# Fitting a minibinder to a DUF3303 domain-containing protein

A tryptophan on a loop offers its broad ring at one end of this binding site, which runs on across helices bearing both oily and charged side chains. The target is a DUF3303 domain-containing protein, and its partner is a 74-residue minibinder that faces it with two helices. Every structure here is predicted, and every verdict on binding is computed from those structures rather than measured.

The target sequence is MPKFYVTWQLNPQWTPATPEERVKLWLSLLEMVKPDIKAGKAKDWGCVPGEACGYTIREDASEVELFTALLRWMPYVNFQVKPILTVEQTEESIKKAVAAAQAK

The starting binder is SNRVSEKEFYEEHARIYSIGRALIEEAARRGDMKKAAALEKNLAEVAEAWAKHLKLFFGPDADTEEFLKFLENN

Modelled complex:
């Protein structure tokens, strides 16, 4: 199953006016992460202390499926998504490229 | 200010909602009815969360029923 490196940042233009309301929004956004962790869709999740940003490692059937899962945080959170390979997949890719070059 | 207006809130959430509806329709068009149902449930839950956020942005008297109806009609 494809893996994705996802970085996220809170969008300052999409915040409520008061600190109390901001905390409520942030907690609401965070509560939506927990089911994805339990379901194994979010393999790892992290927030940078003192900053409004972080990362998550996600598994999904495709980039389209992942984008669908991320809709619930929009527009409050900005995302950057990059497909990634495991060590094993990276090794396999390198070996295939070498084999292809040698067959020529 | 750097704050979004109520009009901008409605319009941006409707834009995102319409993307969610298009994904449901594509799944149904392909005959994947389990996926279509799961996406529909997901989008409904997302819309309910957005209605709570509407009150965080515009106060406890914000009309969440009007907002949800706007999403469905746009």
């Amino acid at each position: 199953m494809p893996k994705f490196y996802v970085t996220w940042q809170l969008n300052p233009q999409w915040t409520p006016a008061t600190p109390e309301e901001r905390v409520k929004l942030w907690l609401s956004l965070l509560e939506m992460v927990k089911p994805d962790i339990k379901a194994g869709k979010a393999k790892d999740w992290g927030c940078v202390p003192g900053e409004a940003c972080g990362y998550t490692i996600r598994e999904d059937a495709s980039e389209v499926e992942l984008f669908t899962a991320l809709l619930r945080w929009m527009p409050y959170v900005n995302f950057q998504v990059k497909p990634i390979l495991t060590v094993e997949q990276t090794e396999e890719s390198i070996k295939k490229a070498v084999a292809a070059a040698q067959a020529k | 200010s750097n704050r979004v207006s109520e009009k901008e809130f409605y319009e941006e959430h409707a834009r995102i909602y319409s993307i969610g509806r298009a994904l449901i329709e594509e799944a149904a068009r392909r005959g994947d009815m389990k996926k279509a149902a799961a996406l529909e449930k997901n989008l409904a839950e997302v819309a309910e969360a957005w209605a709570k956020h509407l009150k965080l942005f515009f106060g406890p008297d914000a009309d969440t029923e009007e907002f949800l109806k706007f999403l469905e009609n746009n």

At the start, the binder's Val4, Phe9, Glu12, His13 and Phe57 gather around that tryptophan, target Trp14. Substitutions always refer to the binder, and each trial is built on and compared with the best design so far.

## 1. V4N/L56R

Is V4N/L56R something I'd regret ordering, binding-wise? Not really; predicted binding is about the same.

In the binder's opening loop, Asn4 keeps valine's contact with target Trp14 and adds a hydrogen bond to the backbone of Gln13. On helix 2, Arg56 reaches target Glu21 as well as Lys24 and Leu25. Binder His53, however, loses its hydrogen bonds to the target, so gains and losses may cancel. Neither substitution is kept.

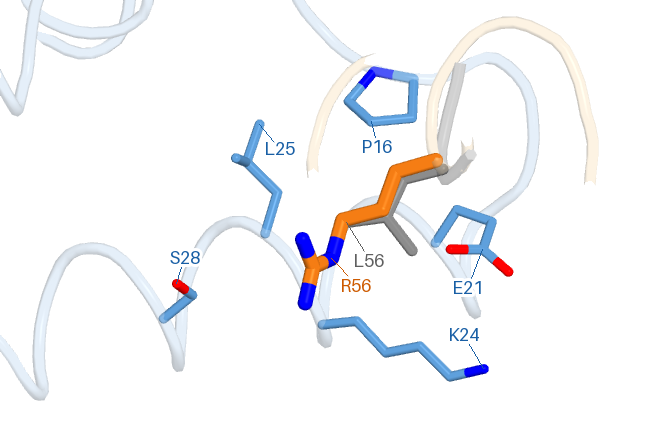
L56R is shown near target Glu21, Lys24 and Leu25, with the old side chain gray, the new one orange and target residues blue. Each close-up shows one of several predicted models, with close polar atoms joined by dashes; the text counts only contacts that most of the models share.

## 2. L56I

Would L56I impair recognition of the target? No, recognition is predicted to improve.

Like leucine, isoleucine rests against target Lys24 and Leu25, and it also reaches Glu21. Arginine reaches Glu21 too, so the likelier advantage is the fit of an oily side chain that branches close to the backbone. L56I is carried forward.

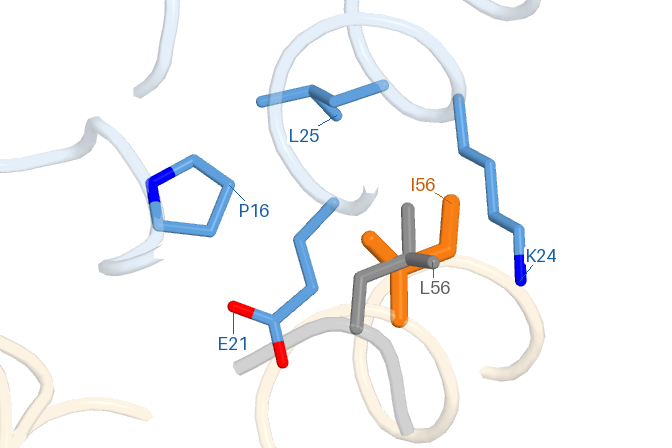
L56I is shown beside target Pro16, Glu21, Lys24 and Leu25.

## 3. N42S/V46E

How is the thermodynamic favorability of binding affected by N42S/V46E? It goes down in the prediction.

Both helix 2 positions face target Arg72. Ser42 preserves asparagine's hydrogen bond to it, and Glu46 adds a salt bridge where valine only packs. Elsewhere, contacts with target Glu65, Phe67 and Thr68 are lost. The salt bridge may not repay the cost of drawing a charge out of water, though neither substitution is tested alone. Both are dropped.

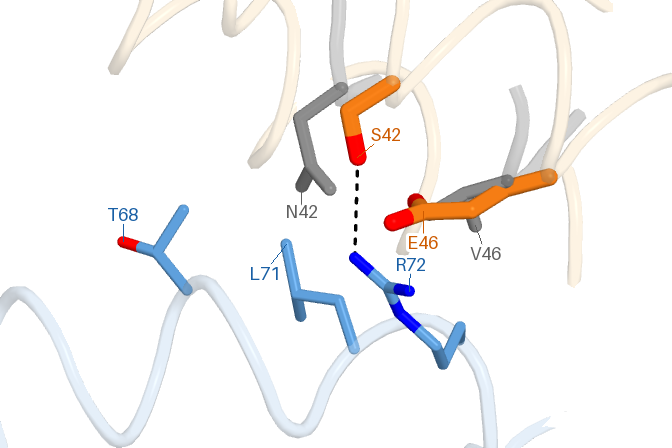
N42S/V46E is shown with target Thr68, Leu71 and Arg72.

## 4. H13R/K35D

Is it true that H13R/K35D would leave binding unaffected? No, predicted binding drops sharply.

On helix 1, Arg13 reproduces histidine's contacts with target Trp14, Pro75 and Tyr76, hydrogen bond included. On helix 2, Asp35 replaces lysine's salt bridge to target Glu65 with a close pair of negative charges, and the binder also loses polar links to target Arg72. Repulsion is a plausible cause, but the longer arginine may contribute. The pair is set aside.

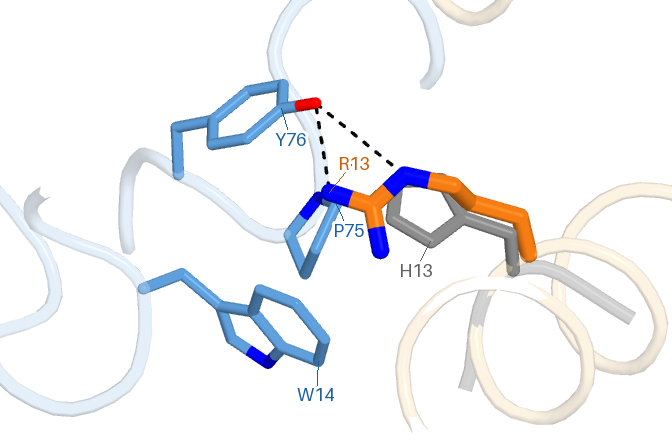
H13R is shown against target Trp14, Pro75 and Tyr76.

## 5. F57A

Is the F57A variant worse at binding than the best design so far? Yes, it is predicted to be worse.

From helix 2, Phe57 spans target Trp14, Thr15, Pro16, Leu25 and Tyr76, whereas alanine merely grazes Glu21. Binder His13 and Trp50 also lose touch with Tyr76, suggesting that the ring both fills space and steadies its neighbors. Phe57 stays.

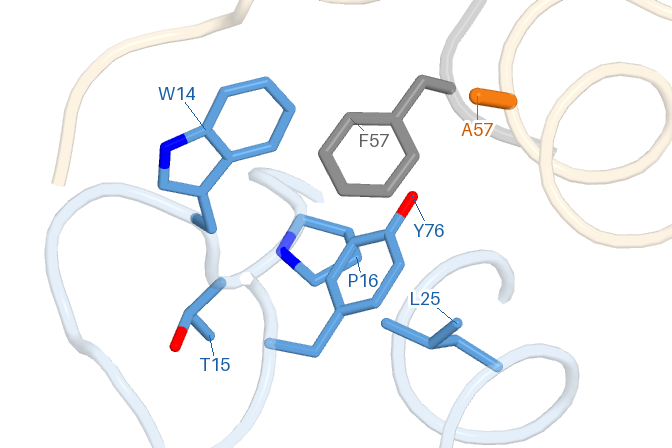
F57A is shown among target Trp14, Thr15, Pro16, Leu25 and Tyr76.

## 6. E8I

How does binding shift, if at all, with E8I? In the model, it hardly shifts.

Glu8 on helix 1 only brushes target Trp14, while isoleucine settles against it. An extra hydrophobic contact need not bring a gain, perhaps because this one lies at the fringe of the interface. E8I is not kept.

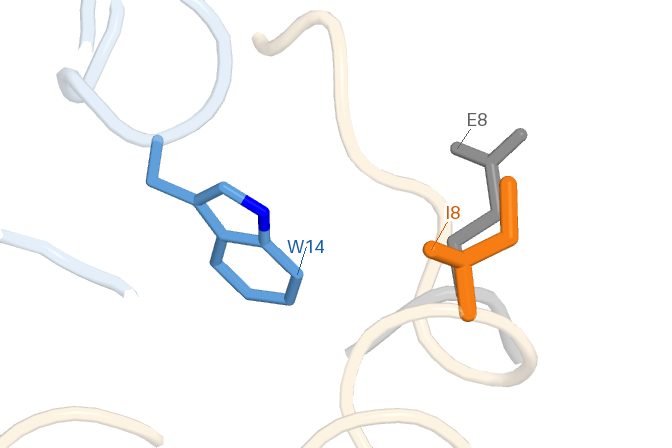
E8I is shown next to target Trp14.

## 7. N2S

Would I regret ordering N2S? Not really; binding is expected to stay much the same.

Neither asparagine nor serine makes a lasting contact with the target from this spot in the opening loop, so exchanging these small polar residues presumably matters little. Asn2 remains.

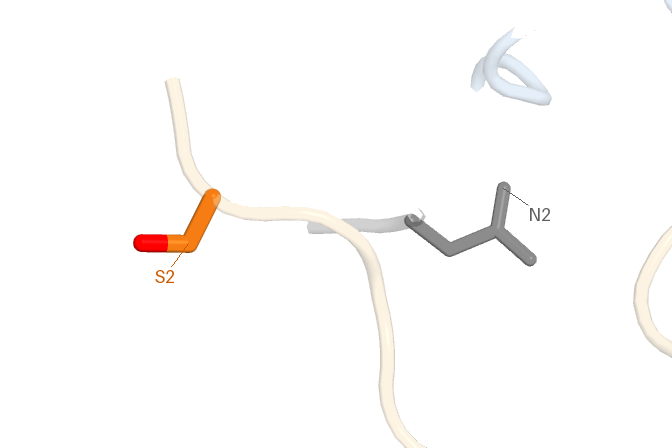
N2S is shown with the old binder laid onto the new pose and no target residue near enough to draw.

## 8. F9V

Suppose someone says F9V would impair recognition of the target. Is that true? Yes, predicted recognition is severely impaired.

Valine on helix 1 still touches target Trp14, as phenylalanine does. But binder His13 loses contact with Trp14, Trp50 leaves target Tyr76, and His53 loses its hydrogen bond to that tyrosine. The large ring probably supports the whole aromatic cluster in a way valine cannot. Phe9 is retained.

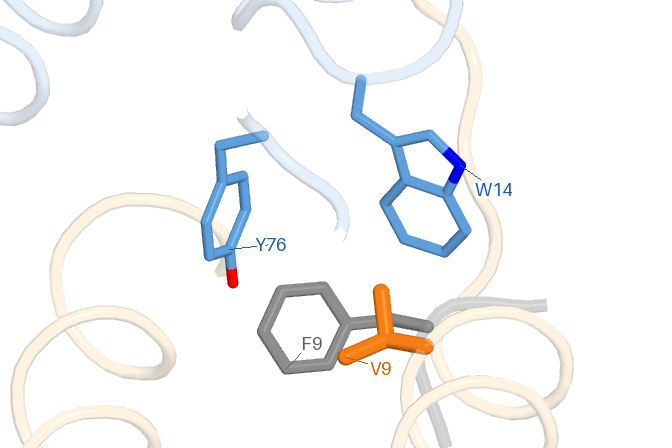
F9V is shown with target Trp14 and Tyr76.

## 9. V4Y

What does V4Y do to the thermodynamic favorability of binding? The computed favorability falls steeply.

Valine and tyrosine both lie against target Trp14, so the contacts do not explain the fall. Since asparagine is tolerated here alongside L56R, one possibility is that this loop position has room only for a compact side chain. Val4 stays.

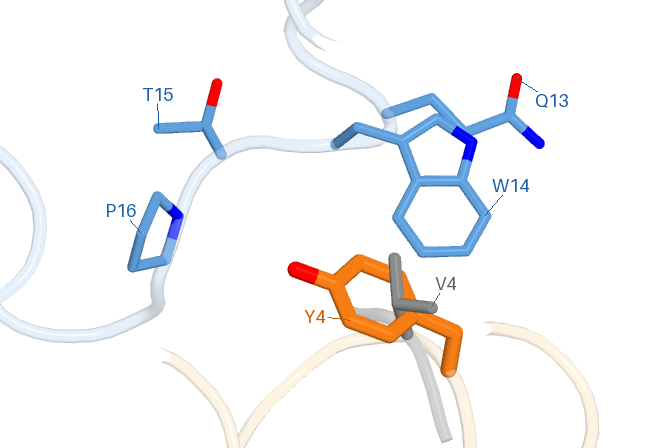
V4Y is shown near target Gln13, Trp14, Thr15 and Pro16.

## 10. N42D

Is it true that N42D would leave binding unaffected? Yes, predicted binding is essentially unaffected.

Aspartate turns the helix 2 hydrogen bond to target Arg72 into a salt bridge. The binder gains packing on target Leu71 and gives up contacts with Glu65, Phe67 and Thr68, apparently an even trade. As with N42S/V46E, a new charge pair at Arg72 brings no net benefit, and Asn42 remains.

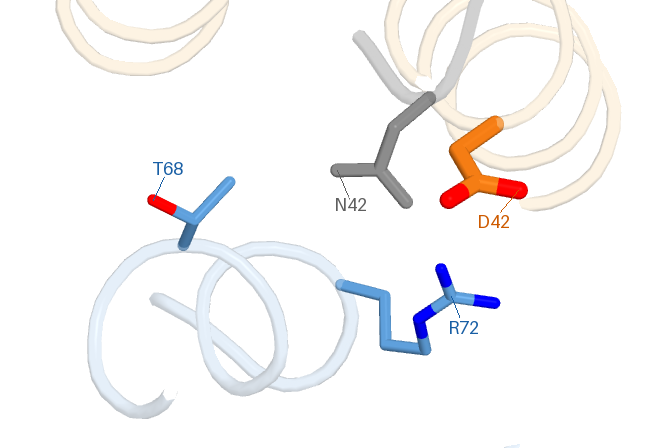
N42D is shown beside target Thr68 and Arg72.

## 11. H13E/F57I

Does the H13E/F57I variant bind worse than the best design so far? Yes, it is predicted to be far worse.

His13 and Phe57 approach target Trp14 and Tyr76 from different binder helices. With both replaced, the binder cannot be placed reliably, so its new contacts are unknown. Removing two rings and adding a charge may disrupt this largely hydrophobic patch, but each substitution's share is unclear. Neither is kept.

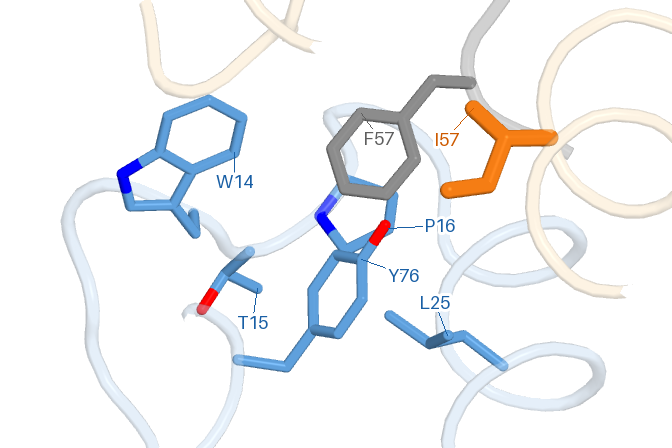
F57I is shown with target Trp14, Thr15, Pro16, Leu25 and Tyr76.

## 12. I16V

Can you tell how binding shifts, if at all, with I16V? It shifts downward in the prediction.

Ile16 on helix 1 lies against target Met74 and Pro75. Valine, one carbon smaller, keeps Met74 and touches Leu71 but loses Pro75. That extra carbon seems to help fill this nonpolar surface, and Ile16 stays.

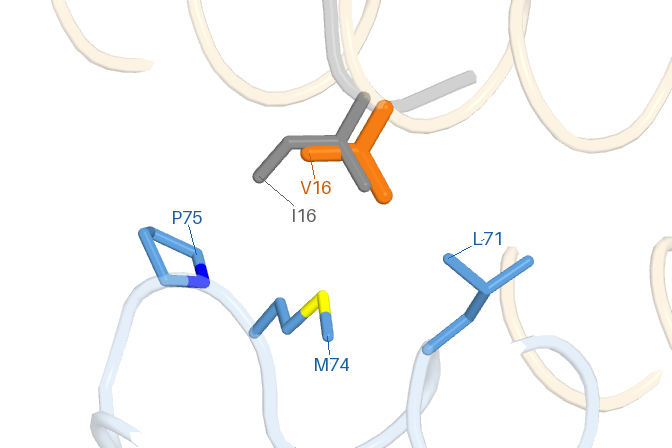
I16V is shown against target Leu71, Met74 and Pro75.

## 13. N2V/R3A

Is N2V/R3A an order I'd regret? Not really; modelled binding is about unchanged.

In the best design so far, neither loop residue holds on to the target, and their replacements do not either. That probably explains why even removing a charge has so little effect. The pair is not carried forward.

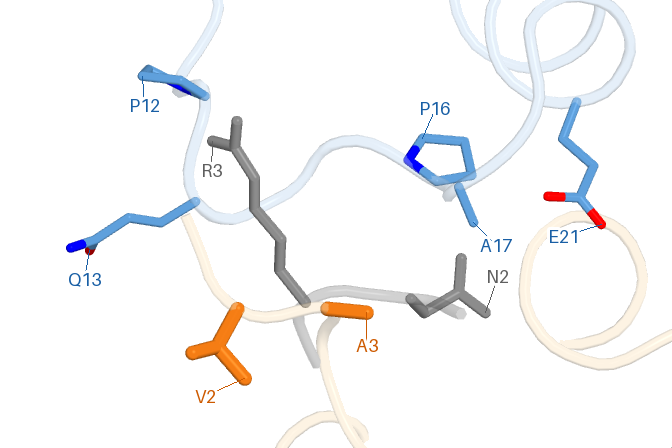
N2V/R3A is shown with target Pro12, Gln13, Pro16, Ala17 and Glu21.

## 14. L23Y/I56Y

Is it fair to say that L23Y/I56Y would impair recognition? No, predicted recognition stays roughly steady.

On helix 1, Tyr23 adds target Val64 to leucine's contacts with Phe67 and Thr68, while binder Ile19 and Leu39 lose their hold on those last two. Tyr56 meets the same target residues as isoleucine: Glu21, Lys24 and Leu25. The added bulk appears to redistribute packing without improving it, and neither tyrosine is kept.

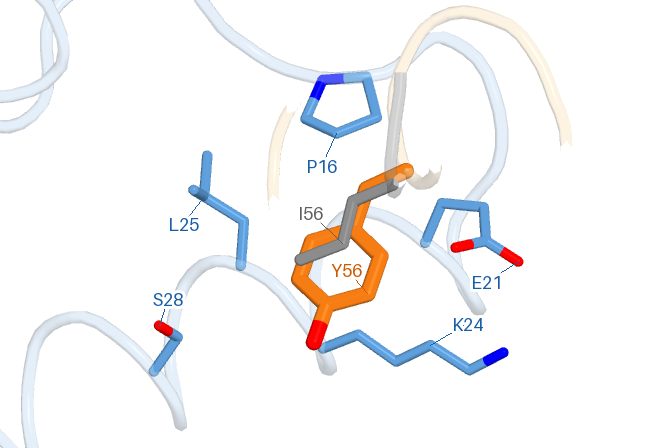
I56Y is shown near target Glu21, Lys24 and Leu25.

## 15. E12I/L39D

How does the thermodynamic favorability of binding respond to E12I/L39D? It is computed to go down a long way.

Ile12 on helix 1 keeps glutamate's contacts with target Trp14 and Pro75. On helix 2, Asp39 scarcely reaches target Thr68, against which leucine rests. Trading oily packing for a charge is a likely cost, although E12I cannot be cleared. Both are discarded.

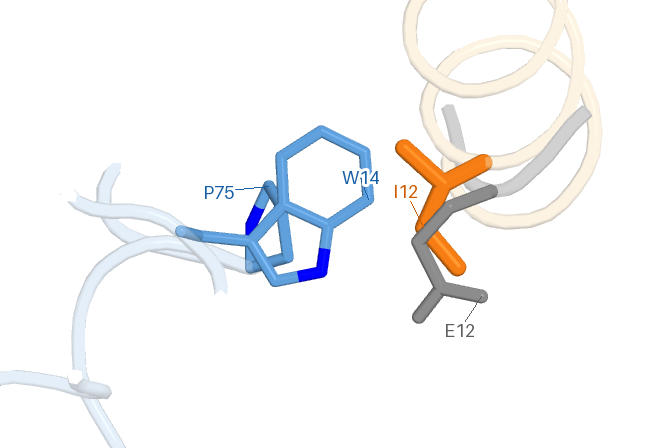
E12I is shown beside target Trp14 and Pro75.

## 16. H53P

Would H53P leave binding to the target unaffected? No, predicted binding rises.

Proline keeps histidine's packing on target Leu25 and Tyr76 but gives up its hydrogen bonds to Ser28 and Tyr76. Elsewhere, binder Ile16 gains target Leu71 and Leu39 gains Glu65, while His13 and Trp50 lose packing on Tyr76. Proline often bends or breaks a helix, so it may reseat helix 2 favorably, but the contacts alone do not settle this. H53P joins L56I in the best design so far.

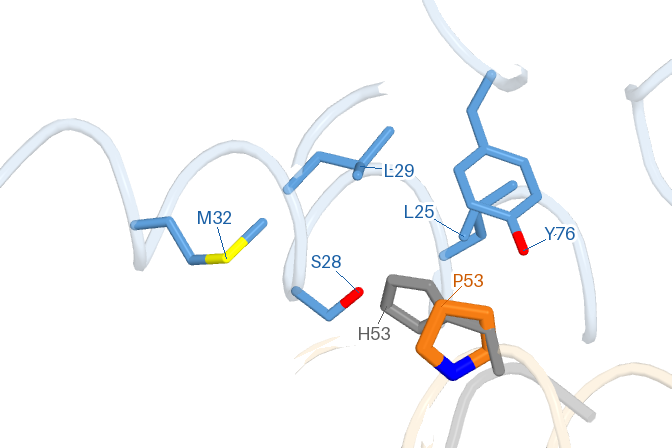
H53P is shown among target Leu25, Ser28, Leu29, Met32 and Tyr76.

## 17. V46A/I56V

Is the V46A/I56V variant worse at binding than the best design so far? No, it is predicted to be better.

Both helix 2 residues shrink yet keep their target partners: Leu71 and Arg72 for Ala46, and Glu21, Lys24 and Leu25 for Val56. Binder Phe9 and His13 gain packing on target Tyr76, and Ala38 meets Glu65, although Asn42 loses hydrogen bonds to Arg72 and the Thr68 backbone. Smaller side chains may let the binder settle closer, but the credit belongs to the pair. Both are kept.

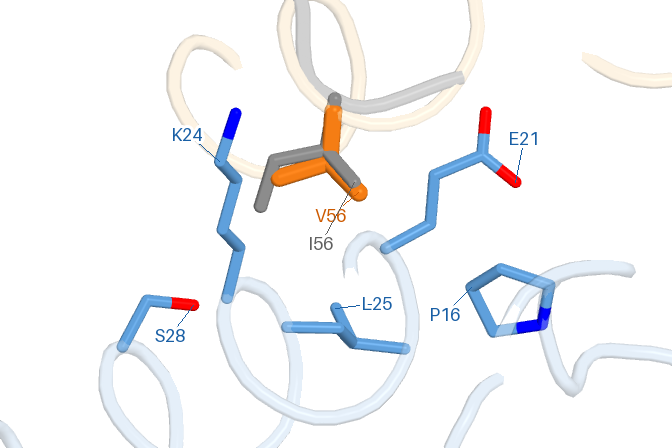
I56V is shown near target Glu21, Lys24 and Leu25.

## What this target wants from a binder

The best design overall differs from the start by V46A/H53P/L56V and is predicted to bind far better, with a confidently modelled interface.

Its sequence is SNRVSEKEFYEEHARIYSIGRALIEEAARRGDMKKAAALEKNLAEAAEAWAKPLKVFFGPDADTEEFLKFLENN

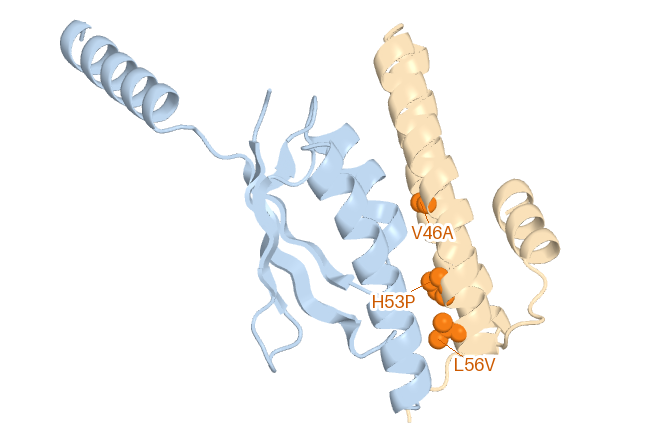
The whole final complex is shown with the target pale blue, the binder pale orange and side chains that differ from the start as orange spheres.

The predictions favor an aromatic cluster around target Trp14 and Tyr76, supplied by binder Phe9 and Phe57 and flanked by a compact Val4. His13 joins it and hydrogen-bonds to Tyr76, though its contribution is never isolated. Binder Ile16 covers target Leu71, Met74 and Pro75. Paired substitutions suggest keeping an oily Leu39 at target Thr68 and a positive Lys35 near target Glu65.

Further along helix 2, the predictions favor modest nonpolar side chains: Pro53 against target Leu25 and Tyr76, and Ala46 together with Val56. Extra salt bridges to target Arg72 show no predicted benefit. The changes to avoid are shrinking binder positions 9, 16 or 57, placing a bulky ring at 4 and, less certainly, putting acidic side chains at 13, 35, 39 or 46.